# Reading a nanobody interface with a CdiI protein, mutant by mutant

The target is a CdiI immunity protein domain-containing protein from Variovorax.

Target sequence: MKRYELIENLTEVYFGQDYDYFGETGAEIMAEYRKACTPAELEALRVEIVDFMRSHPDLETDFPRRFERPAQPEDFGSTIREFLESVLAALK

Starting nanobody, numbered sequentially along the chain: QVQLQESGGGLVQPGGSLRLSCAASGFSFKIYAMSWVRQAPGEGREWVSSILASIDTTWYADSVKGRFTIARDNVKNTLYLLMDSLKSDDTAVYYCAKGNLFYDIEKFDYWGQGTQVTVSS

This is the structural model for those sequences.
Amino acid sequence: MKRYELIENLTEVYFGQDYDYFGETGAEIMAEYRKACTPAELEALRVEIVDFMRSHPDLETDFPRRFERPAQPEDFGSTIREFLESVLAALK
Amino acid sequence: QVQLQESGGGLVQPGGSLRLSCAASGFSFKIYAMSWVRQAPGEGREWVSSILASIDTTWYADSVKGRFTIARDNVKNTLYLLMDSLKSDDTAVYYCAKGNLFYDIEKFDYWGQGTQVTVSS
Repeated sequence: MKRYELIENLTEVYFGQDYDYFGETGAEIMAEYRKACTPAELEALRVEIVDFMRSHPDLETDFPRRFERPAQPEDFGSTIREFLESVLAALK
Repeated sequence: QVQLQESGGGLVQPGGSLRLSCAASGFSFKIYAMSWVRQAPGEGREWVSSILASIDTTWYADSVKGRFTIARDNVKNTLYLLMDSLKSDDTAVYYCAKGNLFYDIEKFDYWGQGTQVTVSS
């Protein structure tokens, strides 16, 4: 699989143009994501996010270069860092 | 390793039916959009149908709506396209594809080898 494929899937499907199929809030969307995933997939997503954040200190510049900018519900903040941190919190 | 294998194509008369299958392996089928795309001789690729299994939602191109049904079997990790009321215009190689943006075939990451459907009298 491609490097960071799970981040790409998350942003393009669950936080994409059709995000409201999954929920109105980031927390609701992540609840649906978790229902669809195995424990191994959830851990893999966590590892991808941690790796990306460690490897790219300027998230606001680097994330949009690699991925579609996610739809960000209000509870998931307004910056890429806030988005990624909120996803990580939802994976706990 | 992502693998997609289509089967079930063949020669059928107008008005006939076929069921295409796509065996998928190497990924979690449930979180991705899975699609059927077709390509007629000398033409570009045409998106046909998609399913997002996590919310059990399906989409169809206008040209096939009401005639084709996309489905999946979660146990077998297999995608299906049930084609009814086939017309000569449906003659094409049919591909299954894995991607995230189910309307934008240019963004699909993995493709099967294709299966030929021929509708002729």

Every structure and outcome here is a computed prediction, untested by experiment.

## 1. D to Q at position 109

Statement: D to Q at binder position 109 would impair predicted recognition of the target. True?

Prediction: Not true; recognition is expected to stay steady.

In CDR3, D109 forms a salt bridge with target K2 but also lies near the like charges of target E5 and E8. Glutamine only grazes all three. Removing the charge probably gives up attraction and repulsion in similar measure. The starting design remains the running best.

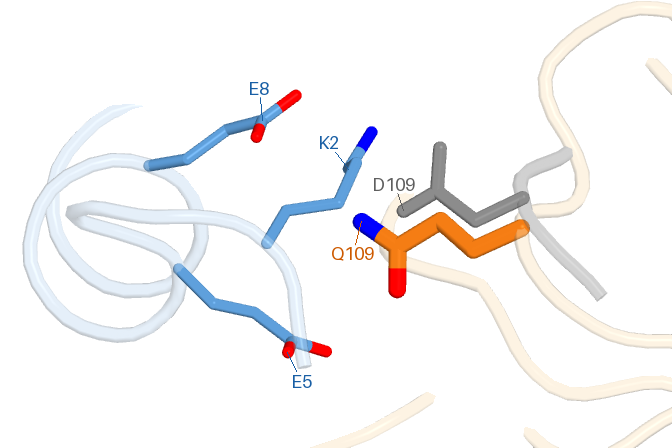
D to Q at position 109, with the old side chain gray, the new one orange, and target K2, E5 and E8 blue. The close-ups each come from a single predicted structure, whose polar contacts are dashed; a bond that most other predictions lack is treated as absent in the text.

## 2. K to E at position 107

Does K to E at binder position 107 improve predicted binding?

Prediction: No, it makes modelled binding worse.

K107, in CDR3, forms a salt bridge with E68 in a target loop. With glutamate, the binder cannot be placed reliably on the target, plausibly because an attractive pair has become two negative charges. K107 stays.

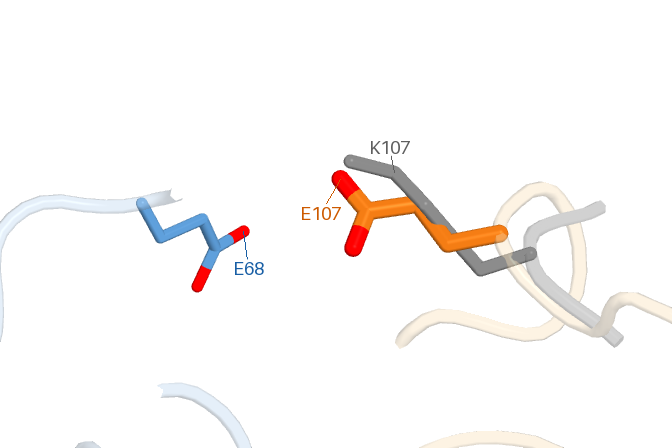
K to E at position 107, with target E68.

## 3. I to F at position 31

True or false: with I to F at position 31, the binder is no longer predicted to bind as well as the running best.

Prediction: True, it is expected to bind less well.

I31 in CDR1 rests against target N9 and A36, and its backbone hydrogen bonds to N9. The mutant has no dependable bound arrangement. A rigid ring may be too bulky between these helical residues, so I31 is kept.

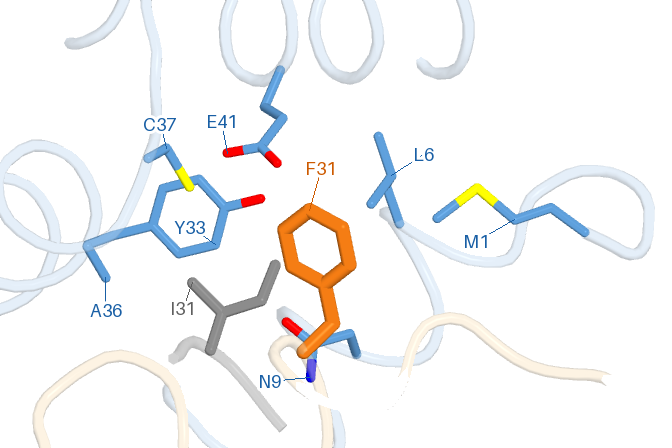
I to F at position 31, among target residues including L6, N9, Y33 and A36.

## 4. L to Y at position 101

Could I trouble you to assess whether L to Y at position 101 makes a better or a worse predicted binder?

Prediction: Neither; it stays comparable.

L101 in CDR3 leans on target E12. Tyrosine lies against both E12 and E68 of the target and hydrogen bonds to each. Such bonds may only repay the cost of taking water away from those carboxylates. The substitution is not carried forward.

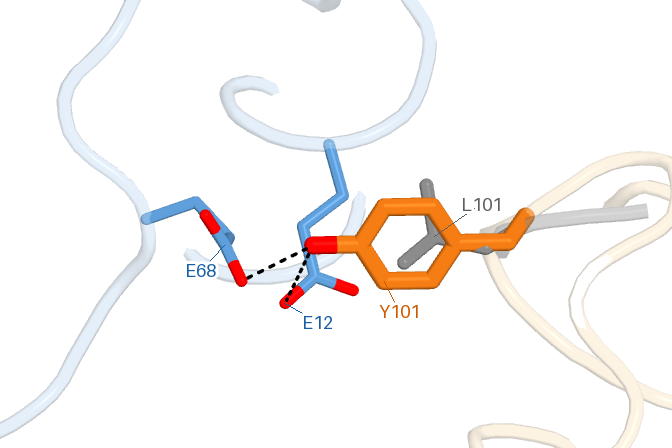
L to Y at position 101, with target E12 and E68.

## 5. Y to S at position 103

Which label fits Y to S at binder position 103: beneficial, detrimental, or neutral?

Prediction: Detrimental.

Y103 in CDR3 only brushes target Q17 and D18, yet serine leaves the binder's placement uncertain. Such light contacts do not explain the loss; perhaps the ring supports the loop's shape. Y103 stays.

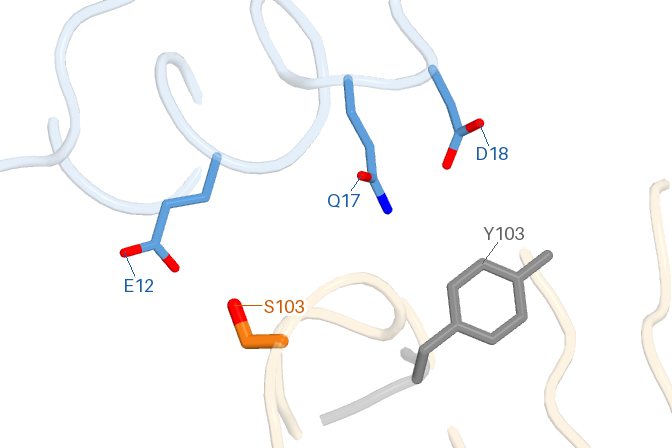
Y to S at position 103, overlaid on the earlier design's pose, with target E12, Q17 and D18.

## 6. I to R at position 31

Statement: I to R at binder position 31 would impair predicted recognition. True?

Prediction: True, modelled recognition is impaired.

Isoleucine fits against target N9 and A36, whereas arginine yields no trustworthy complex. An aromatic and a charged replacement both fare worse, suggesting that this CDR1 site suits a compact, nonpolar side chain. I31 remains.

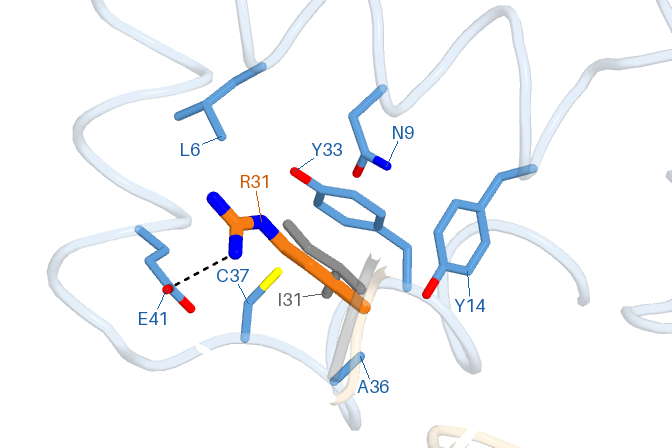
I to R at position 31, among target residues including N9, Y14, A36 and E41.

## 7. W to I at position 59

Does W to I at binder position 59 improve predicted binding?

Prediction: No, computed binding is worse.

W59 in CDR2 lies against Y21 on a target helix. With isoleucine, no convincing docking emerges. Being hydrophobic is apparently not enough, and the broad face of the indole may be what the tyrosine needs. W59 is retained.

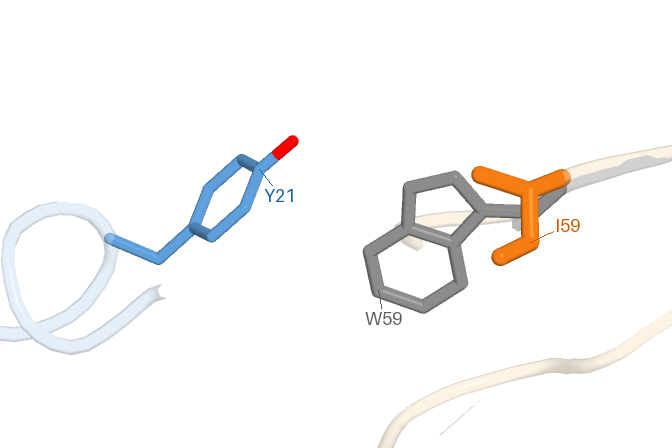
W to I at position 59, overlaid on the earlier design's pose, with target Y21.

## 8. K to Y at position 30

True or false: with K to Y at binder position 30, predicted binding falls below that of the running best.

Prediction: False; it is expected to bind about as well.

Either side chain at this CDR1 position touches target A36. Elsewhere, binder F27 and Y32 gain contact with target M1, while binder I31 and I55 lose their packing against target N9 and Y21, respectively. These shifts may cancel out, and the running best is unchanged.

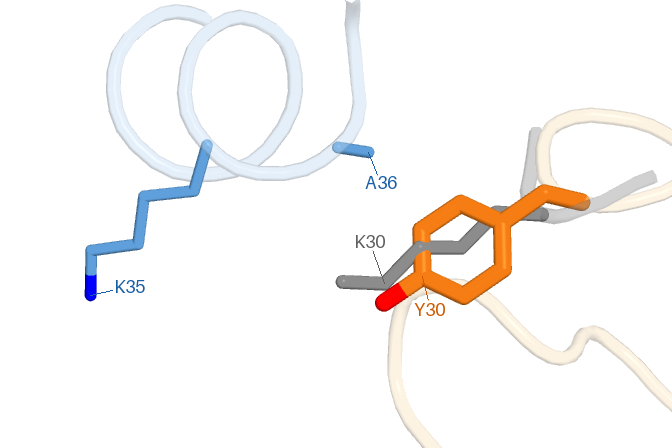
K to Y at position 30, with target K35 and A36.

## 9. I to T at position 55

Would you expect I to T at position 55 to make a better or a worse binder?

Prediction: A worse binder.

I55 in CDR2 nestles against the rings of target Y21 and F22. Threonine is similarly branched but smaller and polar, and the mutant's position on the target is unresolved. This aromatic patch probably prefers a fully nonpolar partner. I55 stays.

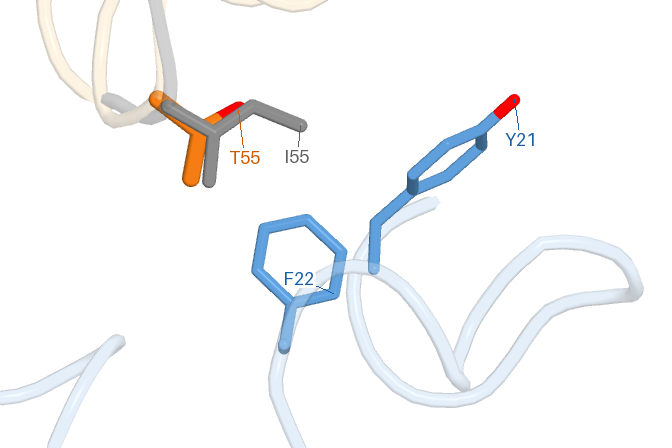
I to T at position 55, with target Y21 and F22.

## 10. D to S at position 109

Is D to S at binder position 109 beneficial, detrimental, or neutral?

Prediction: Neutral.

Serine merely skims target K2 and E8, giving up both the salt bridge and the like-charge pairing. Binder I31 also loses its packing against target N9, and binder N100 its hydrogen bonds to target N9 and E12. As with glutamine, relief from repulsion may offset the losses. D109 is kept.

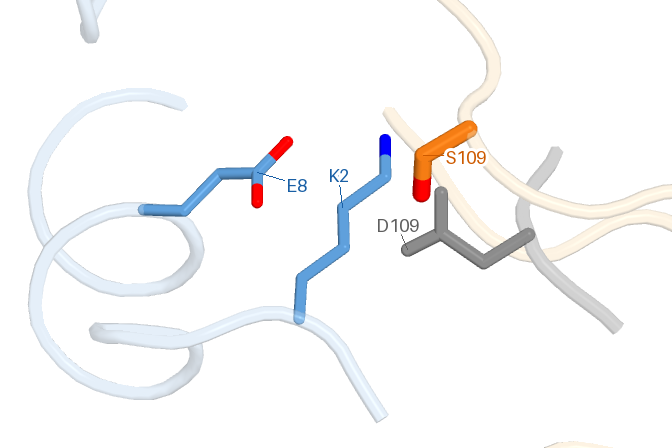
D to S at position 109, with target K2 and E8.

## 11. S to R at position 54

Statement: S to R at binder position 54 would impair predicted recognition. True?

Prediction: True, recognition is expected to suffer.

S54 in CDR2 hydrogen bonds to target Y14. The arginine mutant finds no reliable fit. Its long side chain probably crowds a spot where a small hydroxyl can bond at close range, so S54 remains.

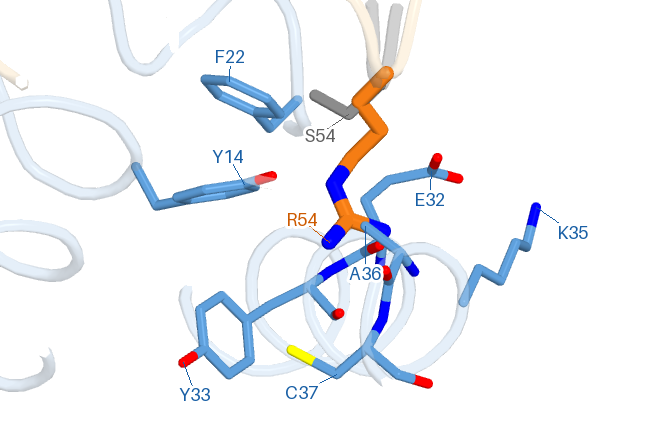
S to R at position 54, overlaid on the earlier design's pose, with target residues including Y14, F22 and E32.

## 12. Y to D at position 32

Does Y to D at binder position 32 improve predicted binding?

Prediction: No, it worsens modelled binding.

Y32 in CDR1 lies along target E5 and N9, about a helical turn apart. With aspartate, the complex becomes uncertain. Losing the ring and bringing a negative charge toward target E5 could both contribute. Y32 stays.

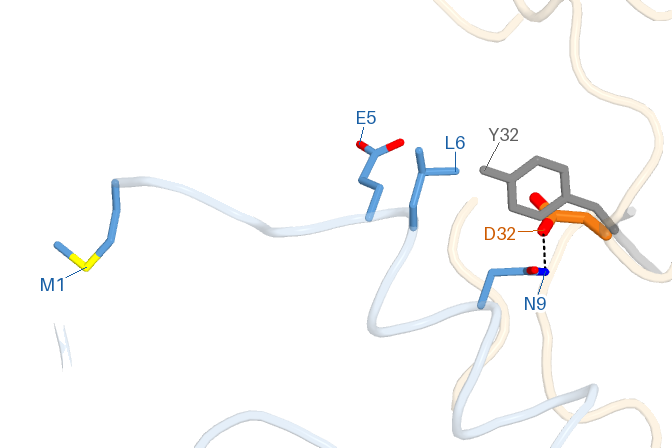
Y to D at position 32, with target M1, E5, L6 and N9.

## 13. N to W at position 100

True or false: with N to W at position 100, the binder is predicted to bind less well than the running best.

Prediction: True, computed binding declines.

N100 in CDR3 sits against target N9, E12 and V13, hydrogen bonding to N9 and E12. Tryptophan gives no credible bound structure. It likely cannot fit the same space or reproduce the amide's bonding, and N100 is retained.

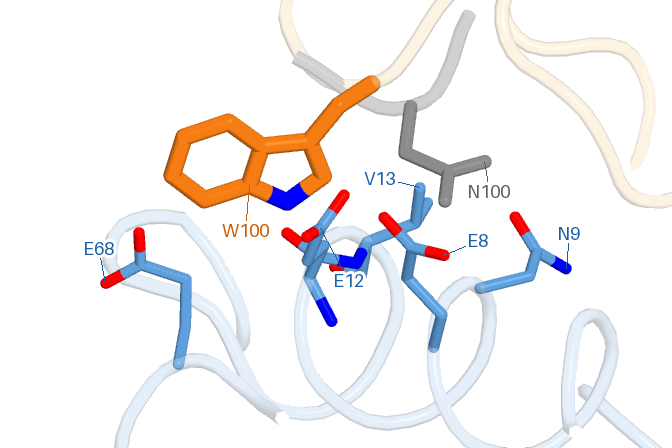
N to W at position 100, with target E8, N9, E12, V13 and E68.

## 14. A to P at position 33

Could you assess whether A to P at position 33 makes a better or a worse predicted binder?

Prediction: A better binder.

A33 in CDR1 has no consistent contact with the target. Proline reaches target V13, while binder L52 loses its contact with that valine. The ring offers a nonpolar surface to a nonpolar partner, and its restricted backbone may also steady the loop. This mutant becomes the running best.

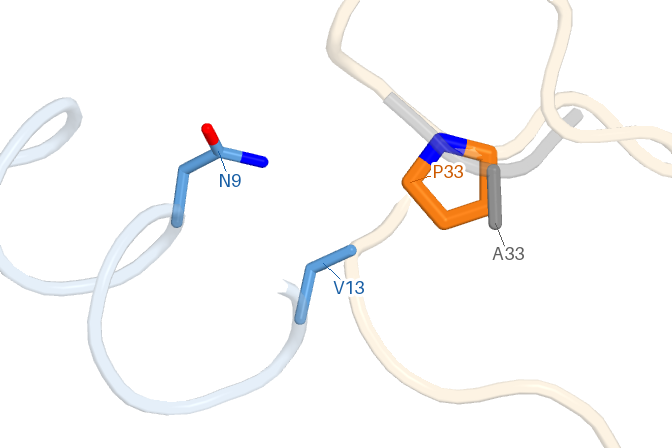
A to P at position 33, with target N9 and V13.

## 15. D to S at position 109, alongside P33

With P33 in the binder, which label fits D to S at position 109: beneficial, detrimental, or neutral?

Prediction: Neutral.

Here D109 pairs with target K2 and lies near the like charge of target E5, while serine makes no lasting contact. Attraction and repulsion again seem to leave together. The running best keeps P33 and D109.

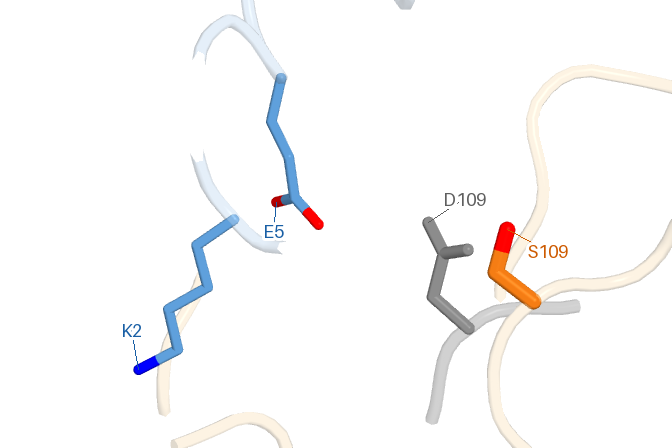
D to S at position 109, with target K2 and E5.

## 16. P to E at position 33

Statement: P to E at binder position 33 would impair predicted recognition. True?

Prediction: True, modelled recognition is severely impaired.

Proline covers target V13, whereas glutamate leaves the binder without a well-defined placement. A carboxylate beside valine would probably shed water without finding a partner, a cost that neither alanine nor proline pays. P33 stays.

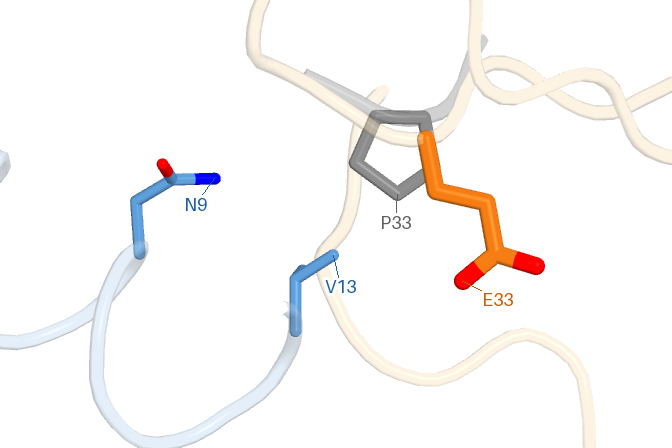
P to E at position 33, with target N9 and V13.

## 17. L to S at position 101

Does L to S at binder position 101 improve predicted binding?

Prediction: Yes, computed binding improves greatly.

Leucine presses on target E12, while serine hardly reaches target V13. Next door, binder F102 gains packing against target D18 and F22, and the backbone of binder I31 gains a hydrogen bond to target Y14. Binder K98 loses its salt bridge to target E5, binder N100 loses its hydrogen bond to target E12, and binder D109 no longer lies near E5.

Since bulky tyrosine is comparable to leucine in an earlier background, a small residue here may work by letting its neighbours settle against the target. S101 joins P33 in the running best.

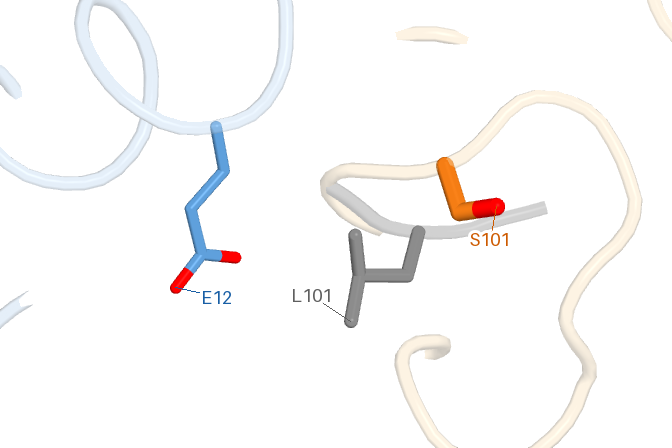
L to S at position 101, with target E12.

## 18. K to I at position 30

True or false: with K to I at position 30, the binder is no longer predicted to bind as well as the running best.

Prediction: False; it is expected to bind better.

Like lysine, isoleucine contacts target A36, whose methyl group may suit a nonpolar neighbour. Binder V2, in the framework, and F27 and Y32, in CDR1, gain contact with target M1. Binder S28 and I31 lose packing against target E41 and N9, respectively.

Tyrosine at position 30 also brings M1 contacts, without benefit in an earlier background, so those contacts alone do not explain the gain. I30 is carried forward.

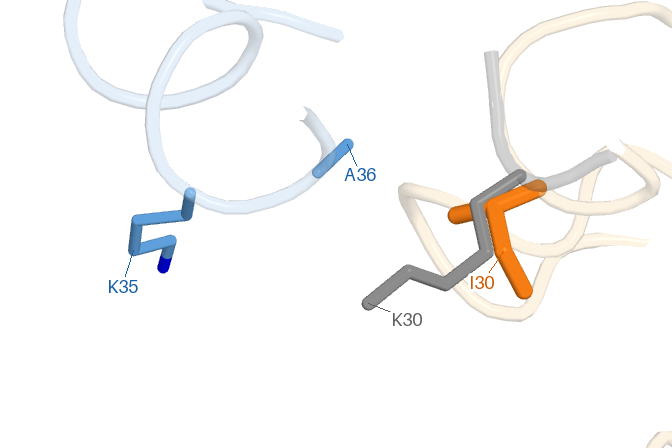
K to I at position 30, with target K35 and A36.

## What does this target want from a binder?

The overall best design combines K to I at position 30, A to P at position 33 and L to S at position 101. It is predicted to be far better than the start, with a confidently modelled interface.

Final sequence: QVQLQESGGGLVQPGGSLRLSCAASGFSFIIYPMSWVRQAPGEGREWVSSILASIDTTWYADSVKGRFTIARDNVKNTLYLLMDSLKSDDTAVYYCAKGNSFYDIEKFDYWGQGTQVTVSS

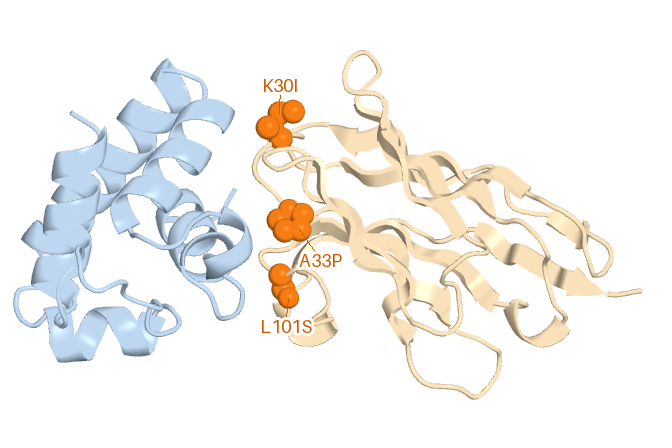
The whole final complex, with the target pale blue, the binder pale orange, and side chains that differ from the start as orange spheres.

The predictions favor compact nonpolar residues in CDR1: I30 and I31 against target A36, and P33 against target V13, with the ring of binder Y32 along target M1, E5 and N9. In CDR2, they favor a small hydrogen-bonding S54 for target Y14, nonpolar I55 for target Y21 and F22, and aromatic W59 for Y21.

In CDR3, they favor the amide of N100, which in the final model bonds to target E5, E8 and N9, followed by a small residue at 101. Binder F102 then covers target V13, D18 and F22, and binder Y103 bonds to D18. Binder K107 pairs with target E68, and the final model also shows binder K98 paired with target E5. Position 109 tolerates aspartate, glutamine or serine.

The predictions disfavor added bulk at binder positions 31, 54 and 100, negative charge at 32, 33 and 107, a smaller polar residue at 55, and loss of the rings at 59 and 103.